The binder covers a mostly hydrophobic, helical surface of a VanZ family protein from Nitrospirota. Leucines, small residues and a tyrosine form its middle, with a proline-containing loop at one end and an arginine and a tryptophan at the other.

Target sequence: MNHEQVSPQYSPFAAVRLFAYWAPPVVYAGAIFLLSALPHPEEELPSFLGGISDKVLHLIEYAGLSLLCYRAFRWAAGEWGAKHALWLAIVAATLYGASDELHQVFVPPREADPWDLTADALGALLGAVGWRRITEP

The starting minibinder has 67 residues and makes most of its contacts through its second helix.

Starting sequence: SHAEARREAAEFLADAIRDAIDALGAGPGSPPERRRLRRALRTLLFALVYHGVVSDDVDLAEEAEQQ

Predicted complex (target, then binder):
């Protein structure tokens, strides 16, 4: 019974599979970090439209991260990861958003906006839940 | 076809990665350069999600075919 989990799919092809599922969310998270490190470019929009646009972007960005994390947990993190993929994706994306907002406290003149974290969390919820619902057999 | 969609998504992702690398290399020193880098990074975000969605759709279609 101990060797029933040892199969060819955990050989060299397993390493390629892990990379294929985990590289996208890692690169995605890095891109979010770089975007948050850039100065605000709000000269092109009225201030209230700029504010709304920022919240929509946060929601969309973290929905995408959560979707990619769900894929990685569901298919490339073992049985426990697959069983809890929804919760893991929501938590991981939300925690990343929190850490990114905390990082902004240390990058003057950037101002941390607690409503950005709300948009991040909502995005994470919608992205993971939405993708799971679409792909659930 | 699903194979065409996967290939197109991969090509788009590859282009988005190259553009992001080029924009990072140019540096975000001026407002136009920062705007280009921001646009490149947002395009990369979209490309990563699009590639993931297309890849999963092909896998689901293949699984359904075997049912």
């Amino acid at each position: 019974m101990n060797h029933e989990q040892v199969s060819p799919q955990y050989s060299p092809f397993a390493a390629v599979r892990l990379f294929a599922y985990w590289a996208p969310p890692v690169v995605y998270a890095g891109a979010i970090f770089l975007l948050s490190a850039l100065p605000h470019p709000e000269e092109e929009l009225p201030s209230f439209l700029g504010g709304i646009s920022d919240k929509v972007l946060h929601l969309i960005e973290y929905a995408g991260l959560s979707l990619l994390c769900y894929r990685a947990f569901r298919w490339a993190a073992g049985e426990w990861g697959a069983k809890h993929a929804l919760w893991l994706a929501i938590v991981a994306a939300t925690l990343y958003g929190a850490s990114d907002e905390l990082h902004q406290v240390f990058v003057p003149p950037r101002e941390a906006d607690p409503w950005d974290l709300t948009a991040d969390a909502l995005g994470a919820l919608l992205g993971a839940v939405g993708w799971r619902r679409i792909t659930e057999p | 076809s699903h194979a065409e969609a996967r290939r197109e998504a991969a090509e788009f992702l590859a282009d988005a990665i190259r553009d992001a690398i080029d924009a990072l290399g140019a540096g975000p020193g001026s407002p136009p350069e920062r705007r280009r880098l921001r646009r490149a990074l947002r395009t990369l975000l979209f490309a990563l999600v699009y590639h993931g969605v297309v890849s999963d759709d092909v896998d689901l279609a293949e699984e359904a075919e075997q049912q």

All structures and effects on binding described here are computed predictions, and none has been checked by experiment. Each design mutates the binder and is compared with the parent sequence, the best one up to that point.

## Design 1

What happens on mutating valine 53 to glutamine in the second helix?

Result: The design ranks about the same, and the mutation is not kept. Both side chains rest against the target's Trp131, so the methylene groups of glutamine may stand in for valine.

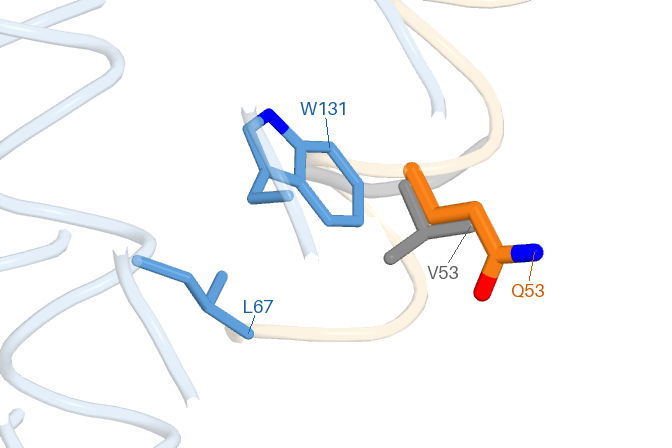
Valine 53 to glutamine, with the old side chain gray, the new one orange, and the target's Leu67 and Trp131 blue. Only one of the repeated predictions is pictured each time, with dashes for its possible hydrogen bonds; the text counts only contacts that most of the models share.

## Design 2

How does the second helix take leucine 41 to tyrosine together with glycine 52 to aspartate?

Result: The pair ranks far worse. Tyr41 keeps the target's Leu34 and Leu35 but trades Ala31 for Leu38, while binder Leu24 and Pro28 lose their contacts. Asp52 reaches the target's Pro24 and Leu68 and forms a salt bridge with Arg71, which glycine only grazes. The bulky ring may displace its neighbors, though either mutation could be responsible.

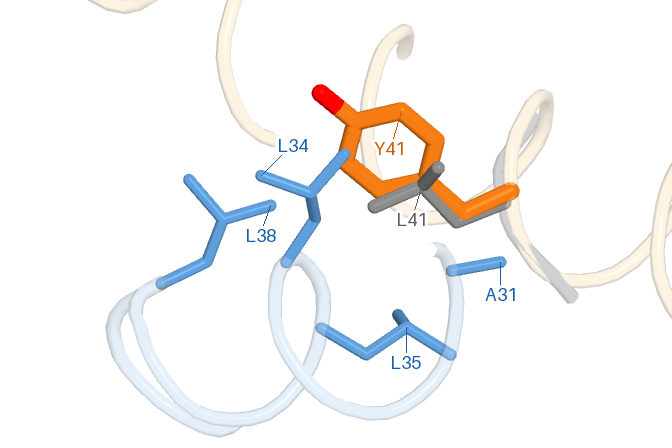
Leucine 41 to tyrosine, beside the target's Ala31, Leu34, Leu35 and Leu38.

## Design 3

What does leucine 44 to tyrosine do, one helical turn further along?

Result: It ranks far worse. Leu44 only brushes the target's Val27 and Ala31, yet with tyrosine the binder cannot be placed reliably. A lightly engaged position may still lack room for a ring.

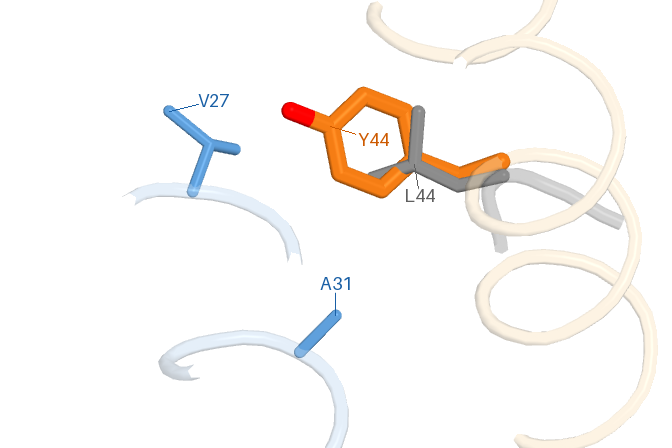
Leucine 44 to tyrosine, near the target's Val27 and Ala31.

## Design 4

How do alanine 5 to proline and isoleucine 17 to threonine, both in the first helix, affect the ranking?

Result: The design ranks better and becomes the parent sequence. Neither position touches the target consistently before or after, so contacts do not explain the gain, and neither mutation can be credited alone.

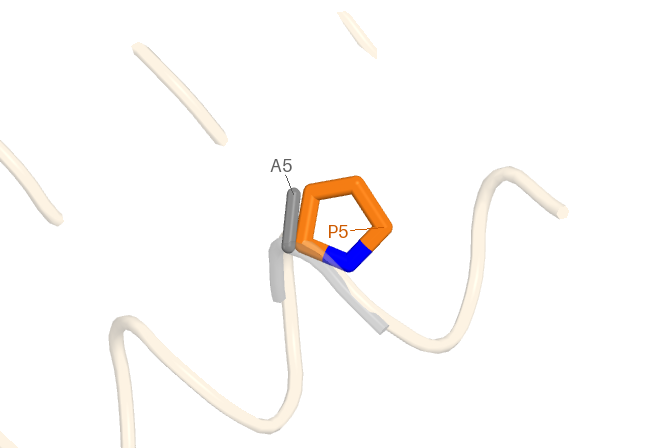
Alanine 5 to proline, with no target residue close enough to draw.

## Design 5

What follows from leucine 48 to phenylalanine in the second helix?

Result: This design ranks far worse. Leu48 nestles among the target's Pro24, Val27 and Tyr28, whereas phenylalanine gives no dependable model of the complex. Both are hydrophobic, which suggests that shape matters here.

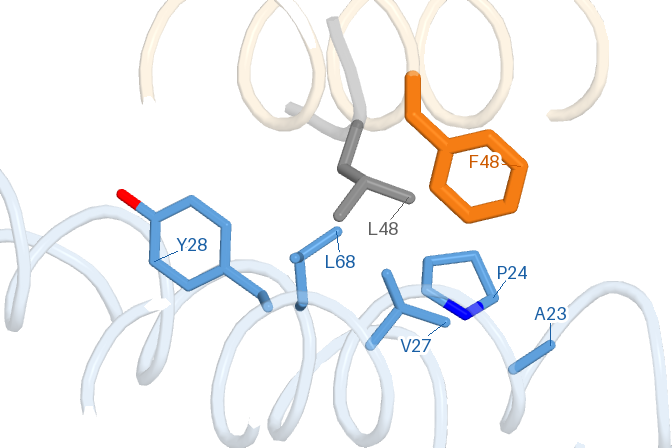
Leucine 48 to phenylalanine, with the target's Pro24, Val27 and Tyr28.

## Design 6

How does proline 28 to lysine, in the binder's loop, fare alongside glycine 52 to isoleucine?

Result: Together they rank far worse. In the parent sequence, Pro28 lies against the target's Leu38 and Gly52 skims its Arg71; after mutation, the binder's placement is uncertain. A looser loop or crowding at position 52 could account for this.

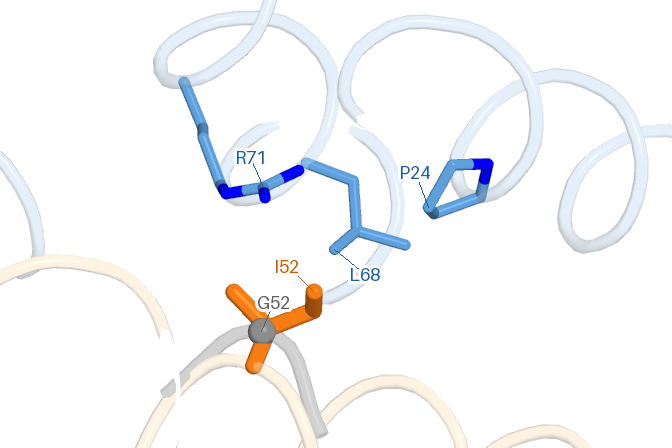
Glycine 52 to isoleucine, near the target's Pro24, Leu68 and Arg71.

## Design 7

What is the effect of arginine 34 to tryptophan, early in the second helix?

Result: The mutant ranks far worse. Trp34 retains arginine's contact with the target's Pro39, but the binder shifts. Its Arg35 gains a salt bridge to target Glu44 and its Leu45 reaches target Leu35, while its Leu24, Pro28 and Val49 lose target Leu34, Leu38 and Leu67, respectively. The lost hydrophobic packing appears to outweigh the gains.

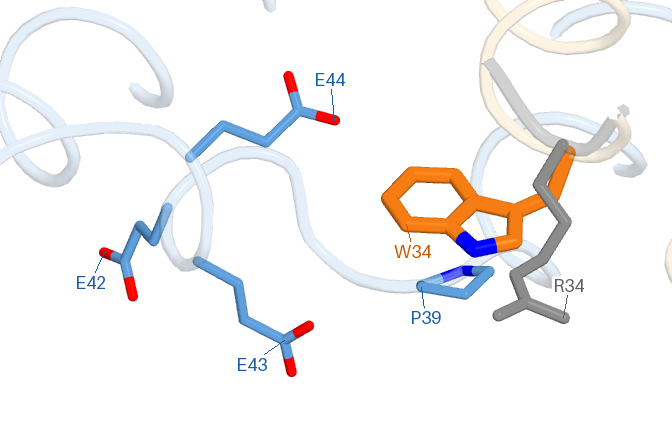
Arginine 34 to tryptophan, beside the target's Pro39, Glu42, Glu43 and Glu44.

## Design 8

Does serine 55 to glutamate, in the second helix, change the ranking?

Result: It ranks about level with the parent sequence, which stays. Like serine, glutamate makes only glancing contact with the target's Arg71. A nearby opposite charge does not guarantee a salt bridge.

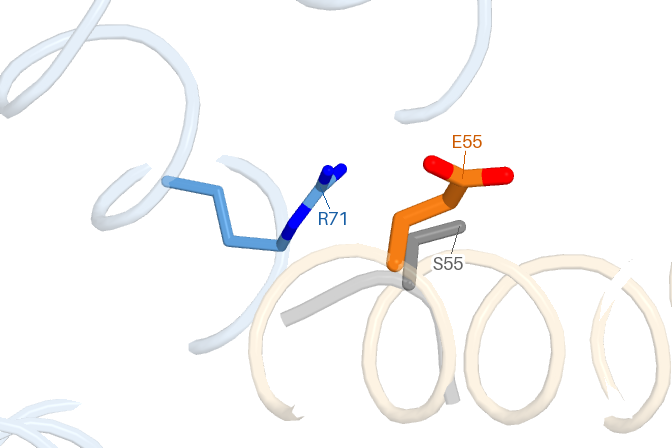
Serine 55 to glutamate, near the target's Arg71.

## Design 9

What comes of pairing leucine 41 to glutamate with leucine 60 to valine, late in the second helix?

Result: The combination ranks far worse, with no reliable binding arrangement. Leu41 normally meets the target's Ala31, Leu34 and Leu35, and Leu60 meets its Thr135. Burying a charge in the nonpolar patch is a likely cost, although the shorter valine may contribute.

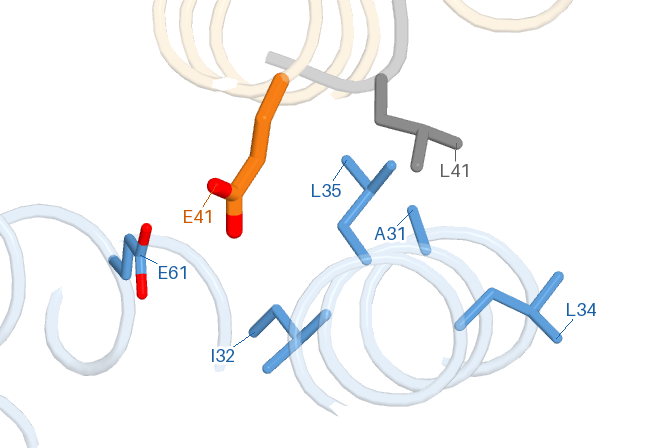
Leucine 41 to glutamate, with the target's Ala31, Leu34 and Leu35.

## Design 10

How does the binder respond to threonine 17 to isoleucine, a reversion, plus glycine 52 to alanine?

Result: Its rank is essentially unchanged, and neither mutation is kept. Position 17 still has no steady contact. Ala52 settles against the target's Arg71, which glycine hardly reaches, but binder Val49 loses target Leu67. These changes may offset each other.

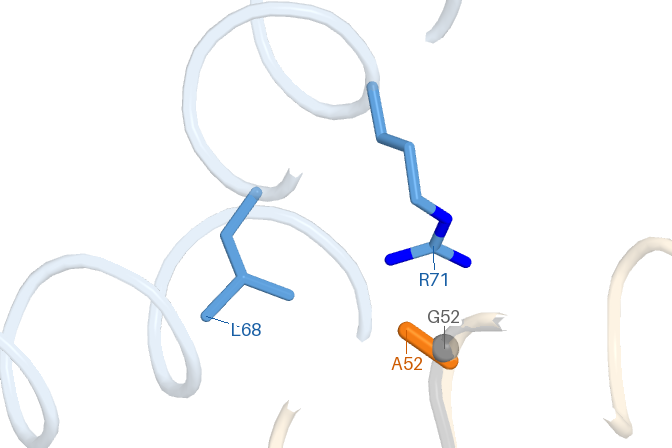
Glycine 52 to alanine, beside the target's Leu68 and Arg71.

## Design 11

What about leucine 24 to isoleucine, in the first helix, with arginine 34 to isoleucine?

Result: This pair ranks far worse. Leu24 ordinarily touches the target's Leu34, and Arg34 its Pro39, but the mutant has no trustworthy placement. Isoleucine branches close to the backbone, which might disturb either helix or its packing.

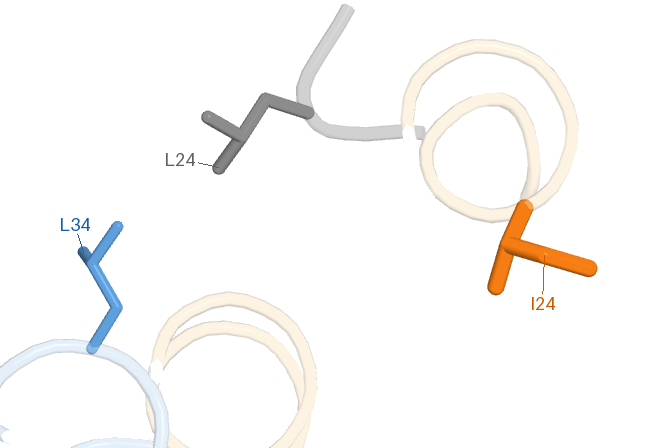
Leucine 24 to isoleucine, laid onto the earlier design's pose beside the target's Leu34.

## Design 12

Where do arginine 34 to tyrosine and aspartate 59 to asparagine, toward opposite ends of the second helix, leave the design?

Result: It ranks far worse, and the modeled complex is uncertain. Asp59 scarcely reaches the target's Tyr21, whereas Arg34 leans on its Pro39. Arginine may suit the glutamates near that proline, consistent with design 7, but its role is not isolated here.

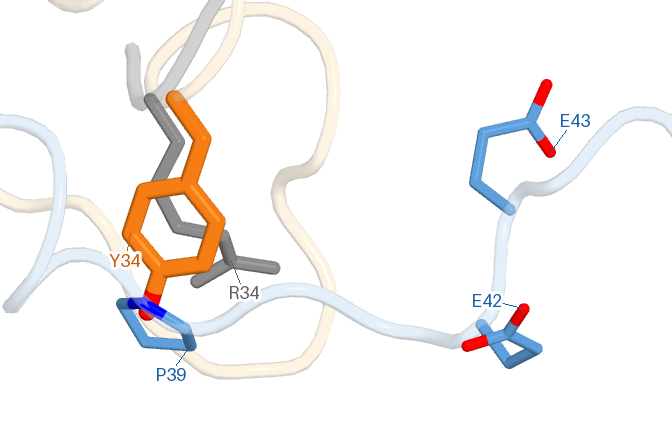
Arginine 34 to tyrosine, near the target's Pro39, Glu42 and Glu43.

## Design 13

What does aspartate 57 to leucine do, late in the second helix?

Result: The design ranks better and is the new parent sequence. Asp57 has no steady target contact, while Leu57 lies against the target's Trp131. Leucine probably extends the hydrophobic interface by covering more of the indole ring, a task poorly suited to a carboxylate.

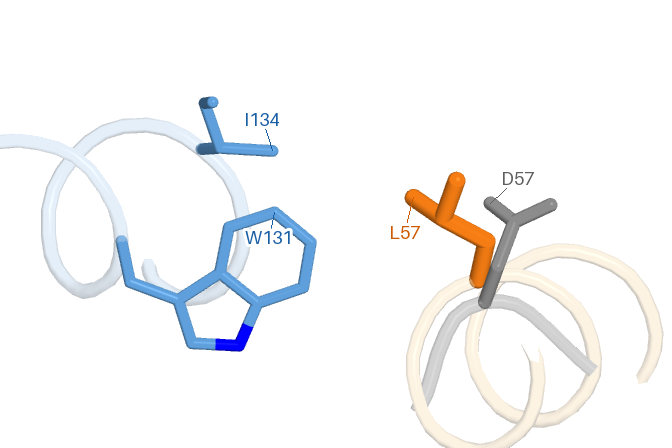
Aspartate 57 to leucine, with the target's Trp131 and Ile134.

## Design 14

How does leucine 45 to tyrosine fare in the middle of the second helix?

Result: It ranks far worse. Leu45 fits among the target's Tyr28, Ala31, Ile32 and Glu61, and tyrosine leaves the binder without a convincing position. This site seems too enclosed for the larger, rigid ring.

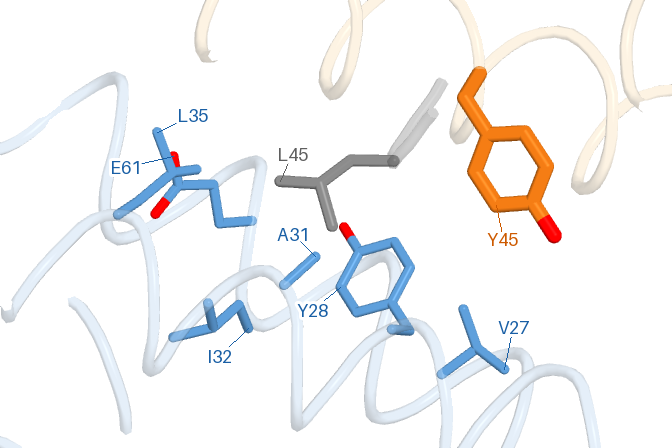
Leucine 45 to tyrosine, laid onto the earlier design's pose near the target's Tyr28, Ala31, Ile32 and Glu61.

## Design 15

What changes with arginine 42 to valine in the same helix?

Result: The two sequences rank about equally, so arginine stays. Valine preserves the contact with the target's Leu35, although binder Leu45 loses target Ile32. The positive charge appears dispensable here.

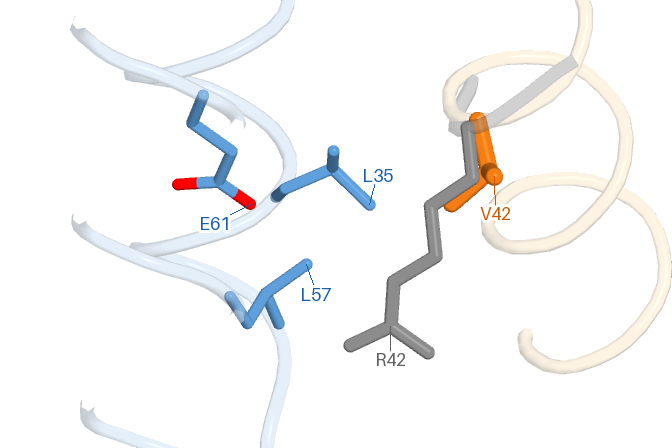
Arginine 42 to valine, beside the target's Leu35, Leu57 and Glu61.

## Design 16

How do leucine 41 to proline and leucine 48 to methionine perform together?

Result: They rank far worse. Met48 keeps leucine's partners, but the new proline gives up the target's Ala31. Binder Pro28 also loses target Leu38, and binder Arg38 loses target Leu35. Proline plausibly distorts the interface helix, though methionine is not tested separately.

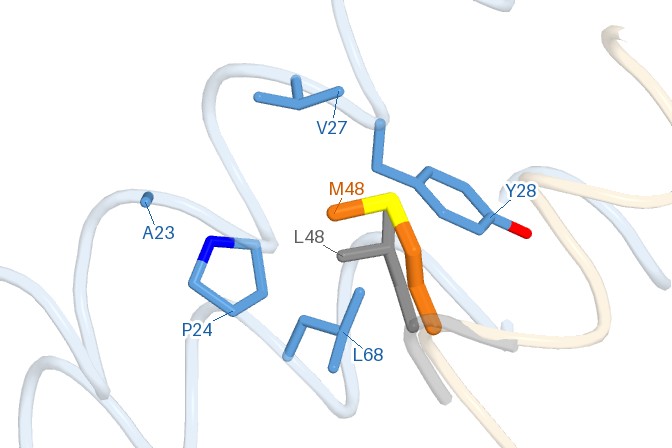
Leucine 48 to methionine, with the target's Pro24, Val27 and Tyr28.

## Design 17

What happens when proline 31 to lysine, near the start of the second helix, accompanies valine 49 to serine?

Result: The design ranks far worse. Lys31 reaches the target's Glu43 and Glu44, where proline has no steady contact. However, the packing of Val49 against the target's Tyr28, Gly64, Leu67 and Leu68 dwindles to faint contact with serine, and binder Pro28 loses target Leu38. Serine is probably too small and polar for this patch, though removing the proline may also matter.

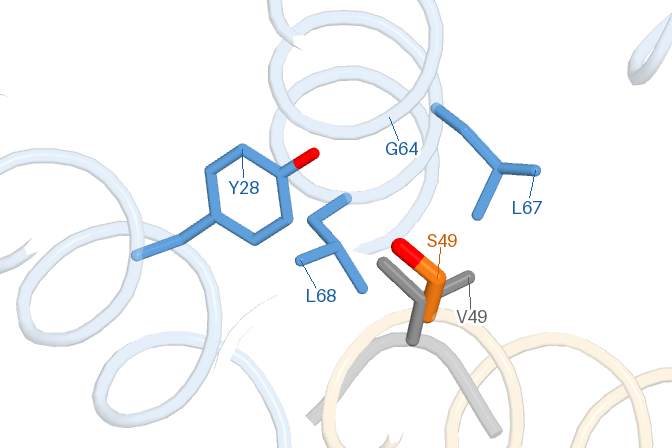
Valine 49 to serine, among the target's Tyr28, Gly64, Leu67 and Leu68.

## Design 18

What is the outcome of leucine 37 to aspartate with leucine 41 to isoleucine, a helical turn apart?

Result: This variant ranks far worse. Asp37 drops leucine's contact with the target's Leu38, and Ile41 keeps the target's Ala31 and Leu35 but not Leu34. Binder Pro28 and Leu45 lose target Leu38 and Ile32, respectively. A new salt bridge from binder Arg42 to target Glu61 apparently cannot compensate for the thinner packing.

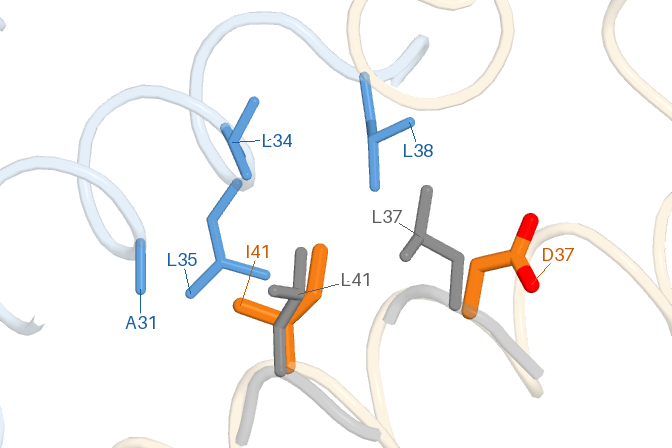
Leucine 41 to isoleucine and leucine 37 to aspartate, near the target's Ala31, Leu34, Leu35 and Leu38.

## What the predictions favor

The best sequence overall is design 13, which carries alanine 5 to proline, isoleucine 17 to threonine and aspartate 57 to leucine. It ranks far better than the start, and its interface is predicted with confidence.

Final sequence: SHAEPRREAAEFLADATRDAIDALGAGPGSPPERRRLRRALRTLLFALVYHGVVSDLVDLAEEAEQQ

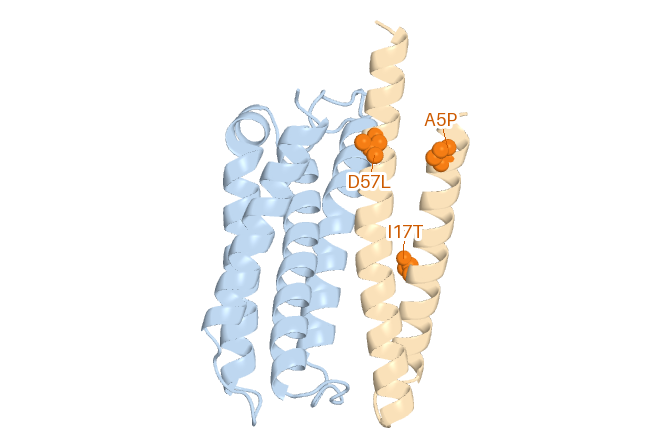
The final complex, with the target pale blue, the binder pale orange and the side chains that differ from the start as orange spheres.

The predictions favor a helix with a continuous aliphatic face. Binder Leu41, Leu45, Leu48 and Val49 form its center, covering the target surface around Tyr28, Ala31, Leu35 and Leu68. At one end, binder Leu24, Pro28, Leu37 and Arg38 cover the target's Leu34, Leu35 and Leu38, and arginine is the preferred residue tried at binder position 34. At the other, binder Asp56 forms a salt bridge with target Arg71 and a hydrogen bond with target Trp131, while a leucine at binder position 57 adds nonpolar contact with that ring.

Binder positions 42, 53 and 55 tolerate the substitutions tried, and position 52 holds its rank only in designs with glycine or alanine. The predictions disfavor the aromatic replacements tried at binder positions 34, 44, 45 and 48. With less certainty, because the mutations come in pairs, they also disfavor replacing Leu41 or making positions 37 and 49 polar. Throughout, they favor preserving hydrophobic packing over gaining a salt bridge at its expense.